Substitutions in a nanobody designed against a Rieske domain-containing protein

The starting design is a 120-residue nanobody that sits against a Rieske domain-containing protein from Sphingomonadaceae, using its CDR3 loop, CDR2 and one framework face. All structures and binding effects described here come from prediction rather than experiment.

Target: MKNEDRIEVAKLAELAAGESRAFCVRRQPILVCNSGGKIYAVANECSHAFQALEAGRIGAGWIACPAHGTRFDLATGEPLNPPAVENIATFPVEIENGRIFVDVSSIA

Starting design: EVQLVESGGGLVQPGGSLRLSCAASGFTRPIEDMAWFRQAPGKEREFVAESDRDGNTFYGASVVGRFTMSRDDSKNTVYLQMNSLRAEDTAVYYCAAITRLSPRAIEVYWGQGTLVTVSS

Numbering is sequential along each chain, not by an antibody scheme. CDR3 lies along target residues Gly37 to Tyr40 and Thr90 to Ile95, CDR2 meets the target's Asn97, and framework residues cover its helical Leu12 and Ala13. Each mutant is made from the current lead, initially this design, and compared with it.

Changing arginine 104 to isoleucine and isoleucine 106 to tyrosine, both in CDR3, has a large negative predicted effect. Arg104 hydrogen bonds to the target's Thr90 backbone and rests on Phe91 and Pro92, while Ile106 fits against its Ile39, Val93 and Ile95. The mutant cannot be placed reliably, and the two substitutions cannot be judged separately.

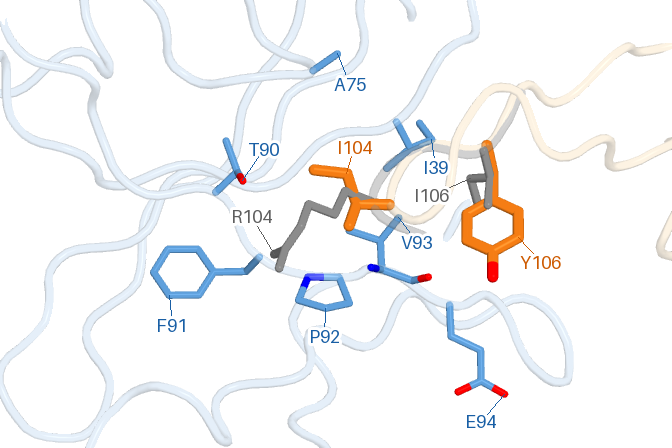
Isoleucine 106 to tyrosine and arginine 104 to isoleucine, laid onto the earlier pose near target Ile39 and Thr90 to Glu94, with old side chains gray, new ones orange and target residues blue. Throughout, dashed lines are the polar contacts of just the one model drawn; only those that persist from model to model count as bonds in the text.

Arginine 100 to lysine with glutamate 107 to aspartate gives a much poorer predicted binder, with no dependable pose. In the lead's CDR3, Arg100 hydrogen bonds to the target's Val93 backbone and Glu107 lies against its Lys38. Both charges are conserved, which suggests that reach or shape matters at one or both positions.

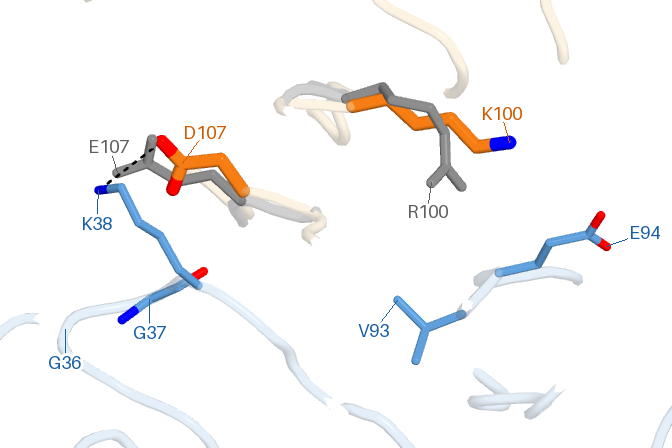
Glutamate 107 to aspartate and arginine 100 to lysine, with target Lys38, Val93 and Glu94.

With glutamate 50 to glycine in CDR2, the modelled interaction gets far weaker. Glu50 hydrogen bonds to the backbone of target Asn97. Glycine has no side chain to do so, which may explain why the placement becomes uncertain.

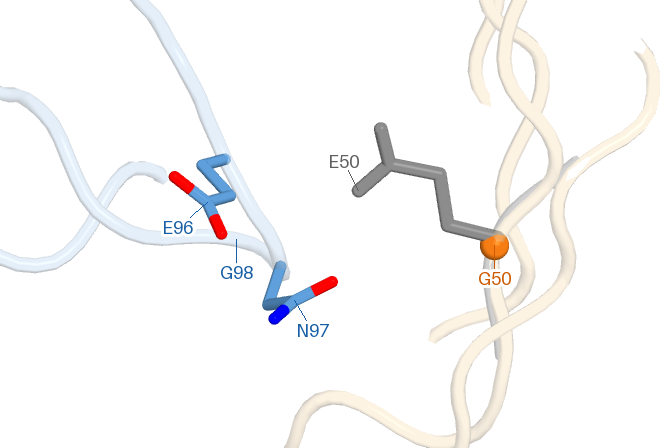
Glutamate 50 to glycine, laid onto the earlier pose beside target Glu96, Asn97 and Gly98.

Arginine 100 to leucine is computed to be strongly unfavorable. No reliable pose emerges, plausibly because leucine cannot reproduce arginine's hydrogen bond to the target's Val93 backbone.

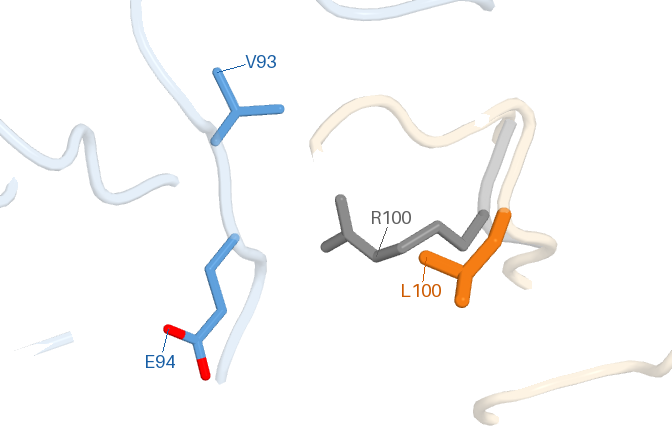
Arginine 100 to leucine, laid onto the earlier pose beside target Val93 and Glu94.

For arginine 104 to leucine, the predicted effect is large and negative. The binding geometry is unresolved, but leucine has neither arginine's length nor its flat, polar end, and may cover the target's Thr90 to Pro92 loop poorly.

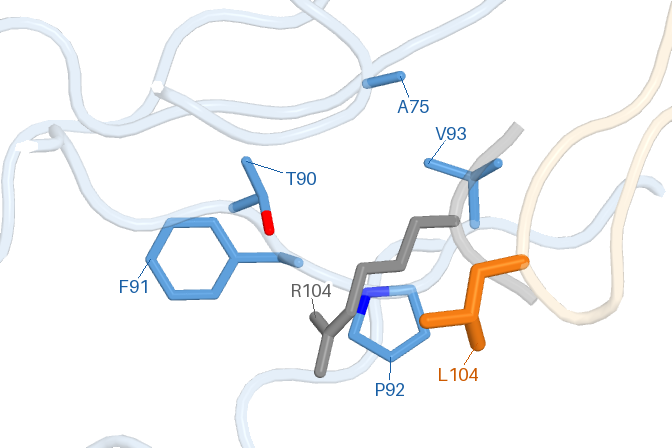
Arginine 104 to leucine, laid onto the earlier pose beside target Ala75 and Thr90 to Val93.

Isoleucine 106 to valine yields a better predicted binder and becomes the current lead. Valine keeps the main-chain hydrogen bond to target Ile39 and the nonpolar contacts with Ile39, Val93 and Ile95, although binder Pro103 loses its main-chain bond to Val93. The smaller side chain may fit more comfortably, but the contacts alone do not explain the gain.

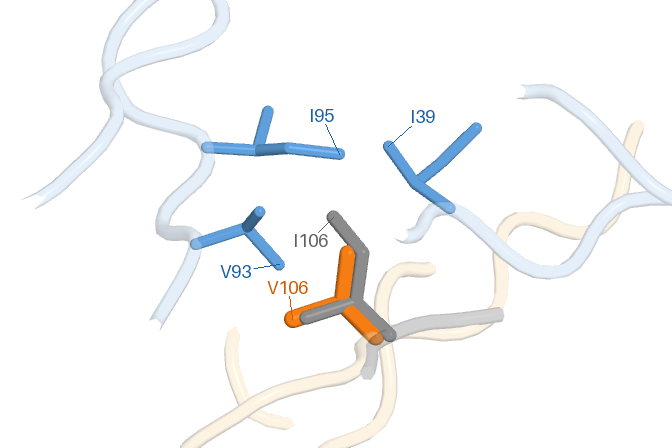
Isoleucine 106 to valine, with target Ile39, Val93 and Ile95.

When alanine 105 to glycine is combined with valine 108 to tryptophan, the modelled interaction weakens greatly. In CDR3, Ala105 touches the target's Tyr40, and Val108 meets Leu12 while pairing its backbone with Gly37. The mutant has no trustworthy pose, and either added flexibility or added bulk could be responsible.

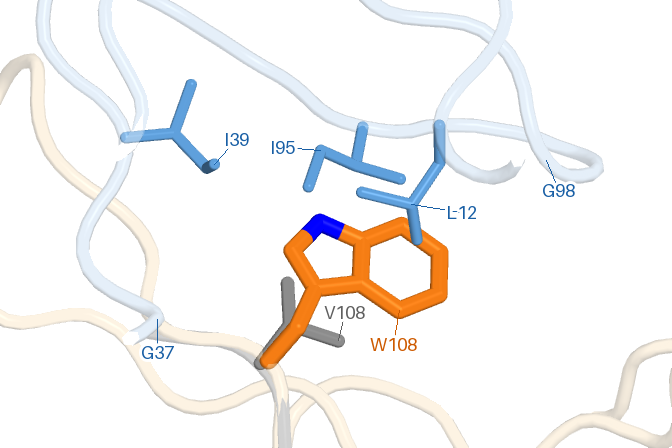
Valine 108 to tryptophan, laid onto the earlier pose near target Leu12, Gly37 and Ile39.

Phenylalanine 58 to tyrosine together with alanine 105 to leucine is computed to be highly unfavorable. Phe58 in CDR2 leans on target Asn97, and Ala105 on target Tyr40. Both replacements are larger, so crowding is possible, but the uncertain pose does not show where.

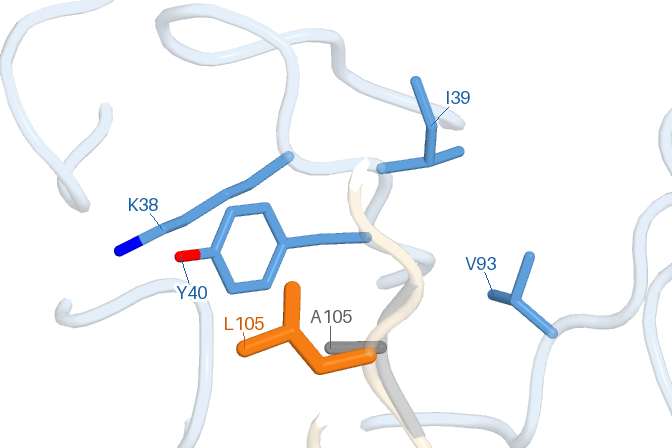
Alanine 105 to leucine, with target Lys38, Ile39, Tyr40 and Val93.

The predicted effect of phenylalanine 58 to serine is positive, and this mutant takes over as the current lead. A hydrogen bond to target Asn97 replaces the ring's contact, and binder Pro103 regains its bond to Val93. A small hydroxyl group probably suits the polar asparagine better than an aromatic ring does.

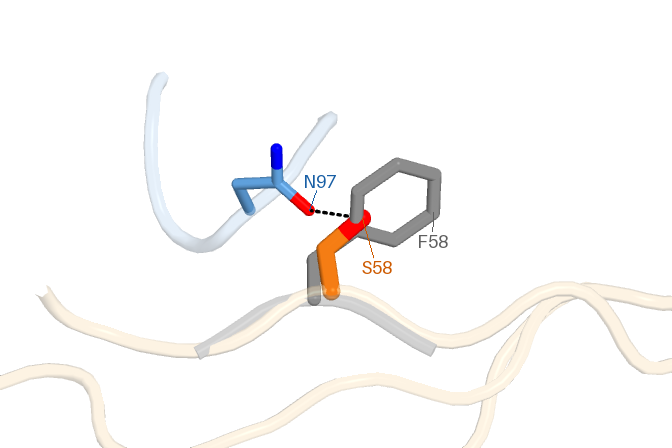
Phenylalanine 58 to serine, with target Asn97.

Serine 58 to asparagine plus valine 106 to threonine makes a far poorer predicted binder that cannot be positioned with confidence. Asparagine may disturb the bond to target Asn97, or threonine's hydroxyl may be ill suited to the nonpolar Ile39, Val93 and Ile95. Neither effect is isolated.

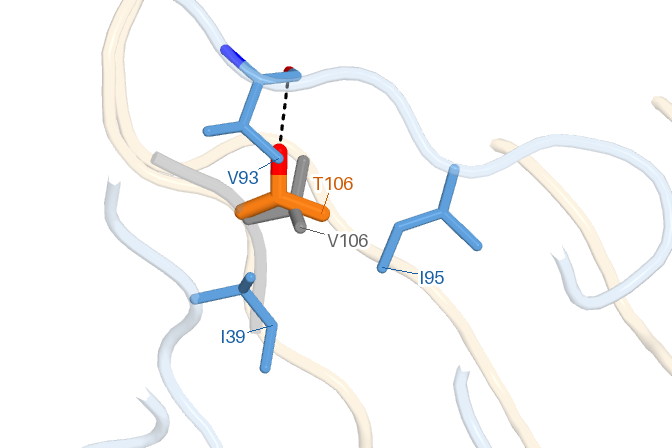
Valine 106 to threonine, with target Ile39, Val93 and Ile95.

With arginine 100 to histidine, the modelled interaction gets weaker. Histidine only grazes target Val93, without arginine's hydrogen bond, and binder Val106 loses its packing against Ile39. Together with the lysine and leucine mutants, this suggests that the position needs arginine's long reach and hydrogen-bonding tip.

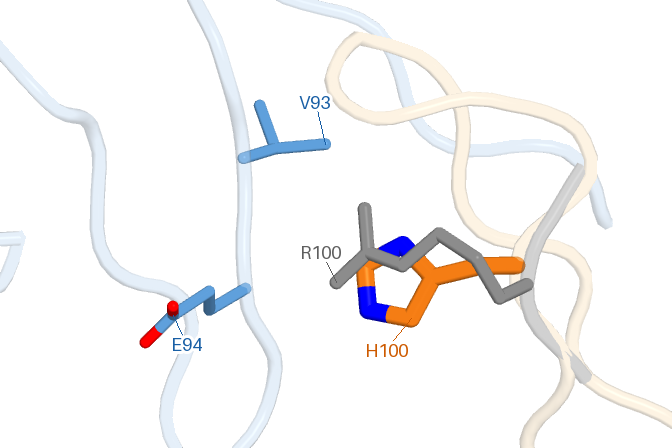
Arginine 100 to histidine, with target Val93 and Glu94.

Asparagine 56 to aspartate with arginine 104 to tyrosine is computed to be favorable, and both pass into the current lead. Position 56, in CDR2, makes no persistent target contact before or after. Tyr104 gives up the hydrogen bond to target Thr90 but still lies against Thr90, Phe91 and Pro92, so broad coverage seems to matter more than that bond or a positive charge. The gain cannot be assigned to either substitution alone.

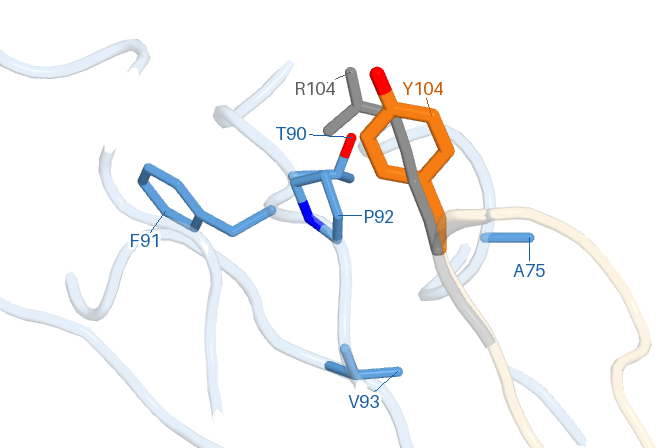
Arginine 104 to tyrosine, with target Ala75 and Thr90 to Val93.

Valine 106 to glutamate has a strongly negative predicted effect. The main-chain bond to target Ile39 survives, but the side chain trades its nonpolar contacts for a contact with Glu94 and a hydrogen bond to the Ile95 backbone. Binder Pro103 also loses its bond to Val93. Leaving a hydrophobic patch and approaching another acidic residue probably outweigh the new bond.

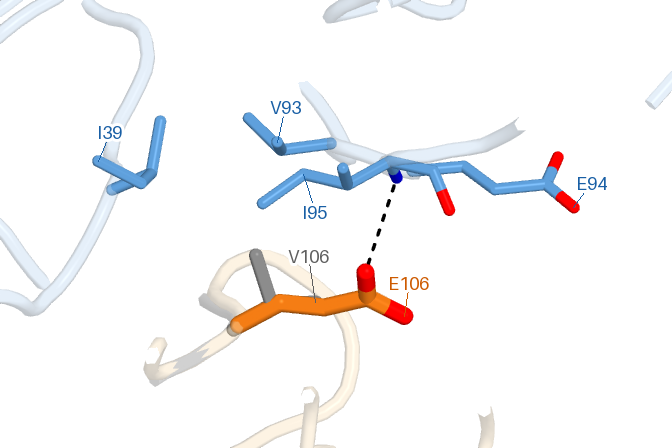
Valine 106 to glutamate, with target Ile39, Val93, Glu94 and Ile95.

Proline 103 to glutamate in CDR3 leaves predicted binding essentially unchanged, so the lead keeps proline. Glutamate preserves the main-chain bond to target Val93 and adds a contact with Pro92. This position appears to act mainly through its backbone.

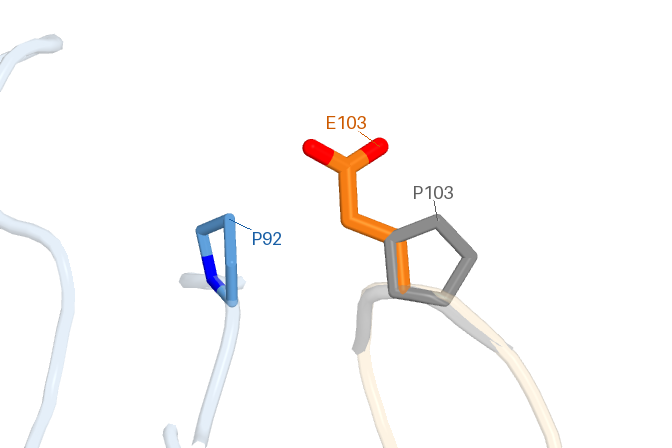
Proline 103 to glutamate, with target Pro92.

Glutamate 50 to threonine produces a poorer predicted binder. Threonine still touches target Asn97 but makes no hydrogen bond to its backbone. As with glycine, the likely cause is a side chain too short to form that bond.

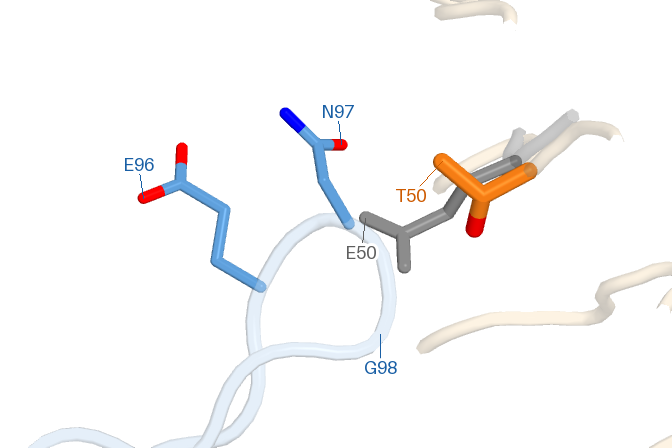
Glutamate 50 to threonine, with target Glu96, Asn97 and Gly98.

After tyrosine 104 to leucine and glutamate 107 to glutamine, the modelled interaction is much weaker. Leu104 keeps target Pro92 and forms a main-chain bond with Val93, but leaves Thr90 and Phe91. Binder Pro103 and Val106 both lose their interactions with Val93. Gln107 stays against target Lys38 and bonds to the Gly36 backbone, though it lacks the charge that complements lysine. The reduced coverage fits the earlier leucine result at 104, but either substitution may contribute.

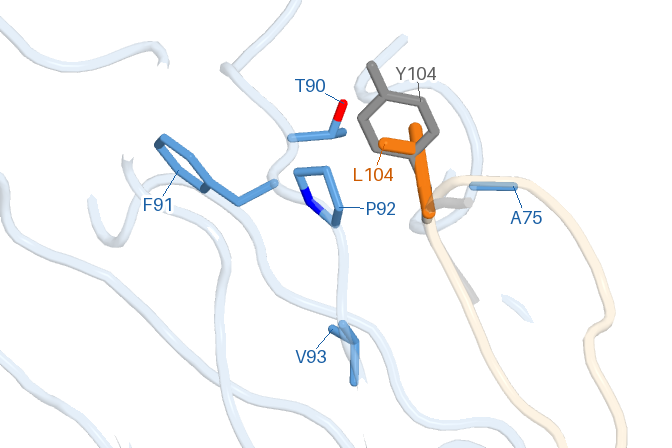
Tyrosine 104 to leucine, with target Ala75 and Thr90 to Val93.

The best design overall carries asparagine 56 to aspartate, phenylalanine 58 to serine, arginine 104 to tyrosine and isoleucine 106 to valine. It is a far better predicted binder than the starting design, and its interface is modelled with confidence.

Final design: EVQLVESGGGLVQPGGSLRLSCAASGFTRPIEDMAWFRQAPGKEREFVAESDRDGDTSYGASVVGRFTMSRDDSKNTVYLQMNSLRAEDTAVYYCAAITRLSPYAVEVYWGQGTLVTVSS

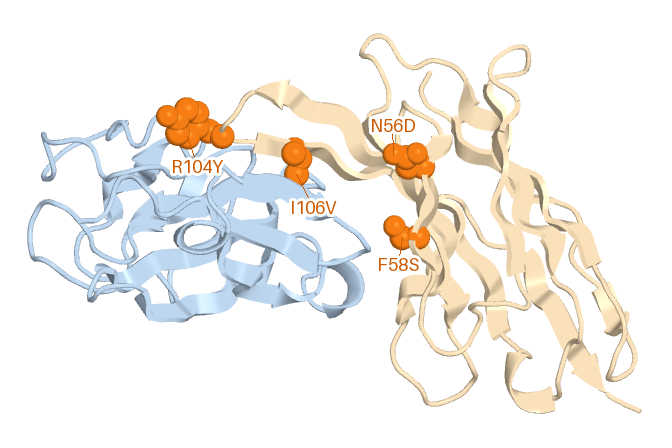
The whole final complex, with the target pale blue, the binder pale orange and side chains that differ from the start as orange spheres.

For this target, the predictions favor a CDR3 whose backbone pairs with the target's Gly37, Ile39 and Val93. They favor a compact hydrophobic valine at binder position 106, arginine at 100 to reach the Val93 backbone, and a broad side chain at 104, with tyrosine in the best design, to cover Thr90 to Pro92. Around target Asn97 they favor polar partners, a long glutamate at binder position 50 and a small serine at 58. Position 103 accepts proline or glutamate.

The predictions disfavor glutamate at 106, leucine at 104, leucine or histidine at 100, and glycine or threonine at 50. Binder Ala105, Glu107 and Val108 are best retained, though the evidence comes only from double mutants, and the framework contacts with target Leu12 and Ala13 remain untested.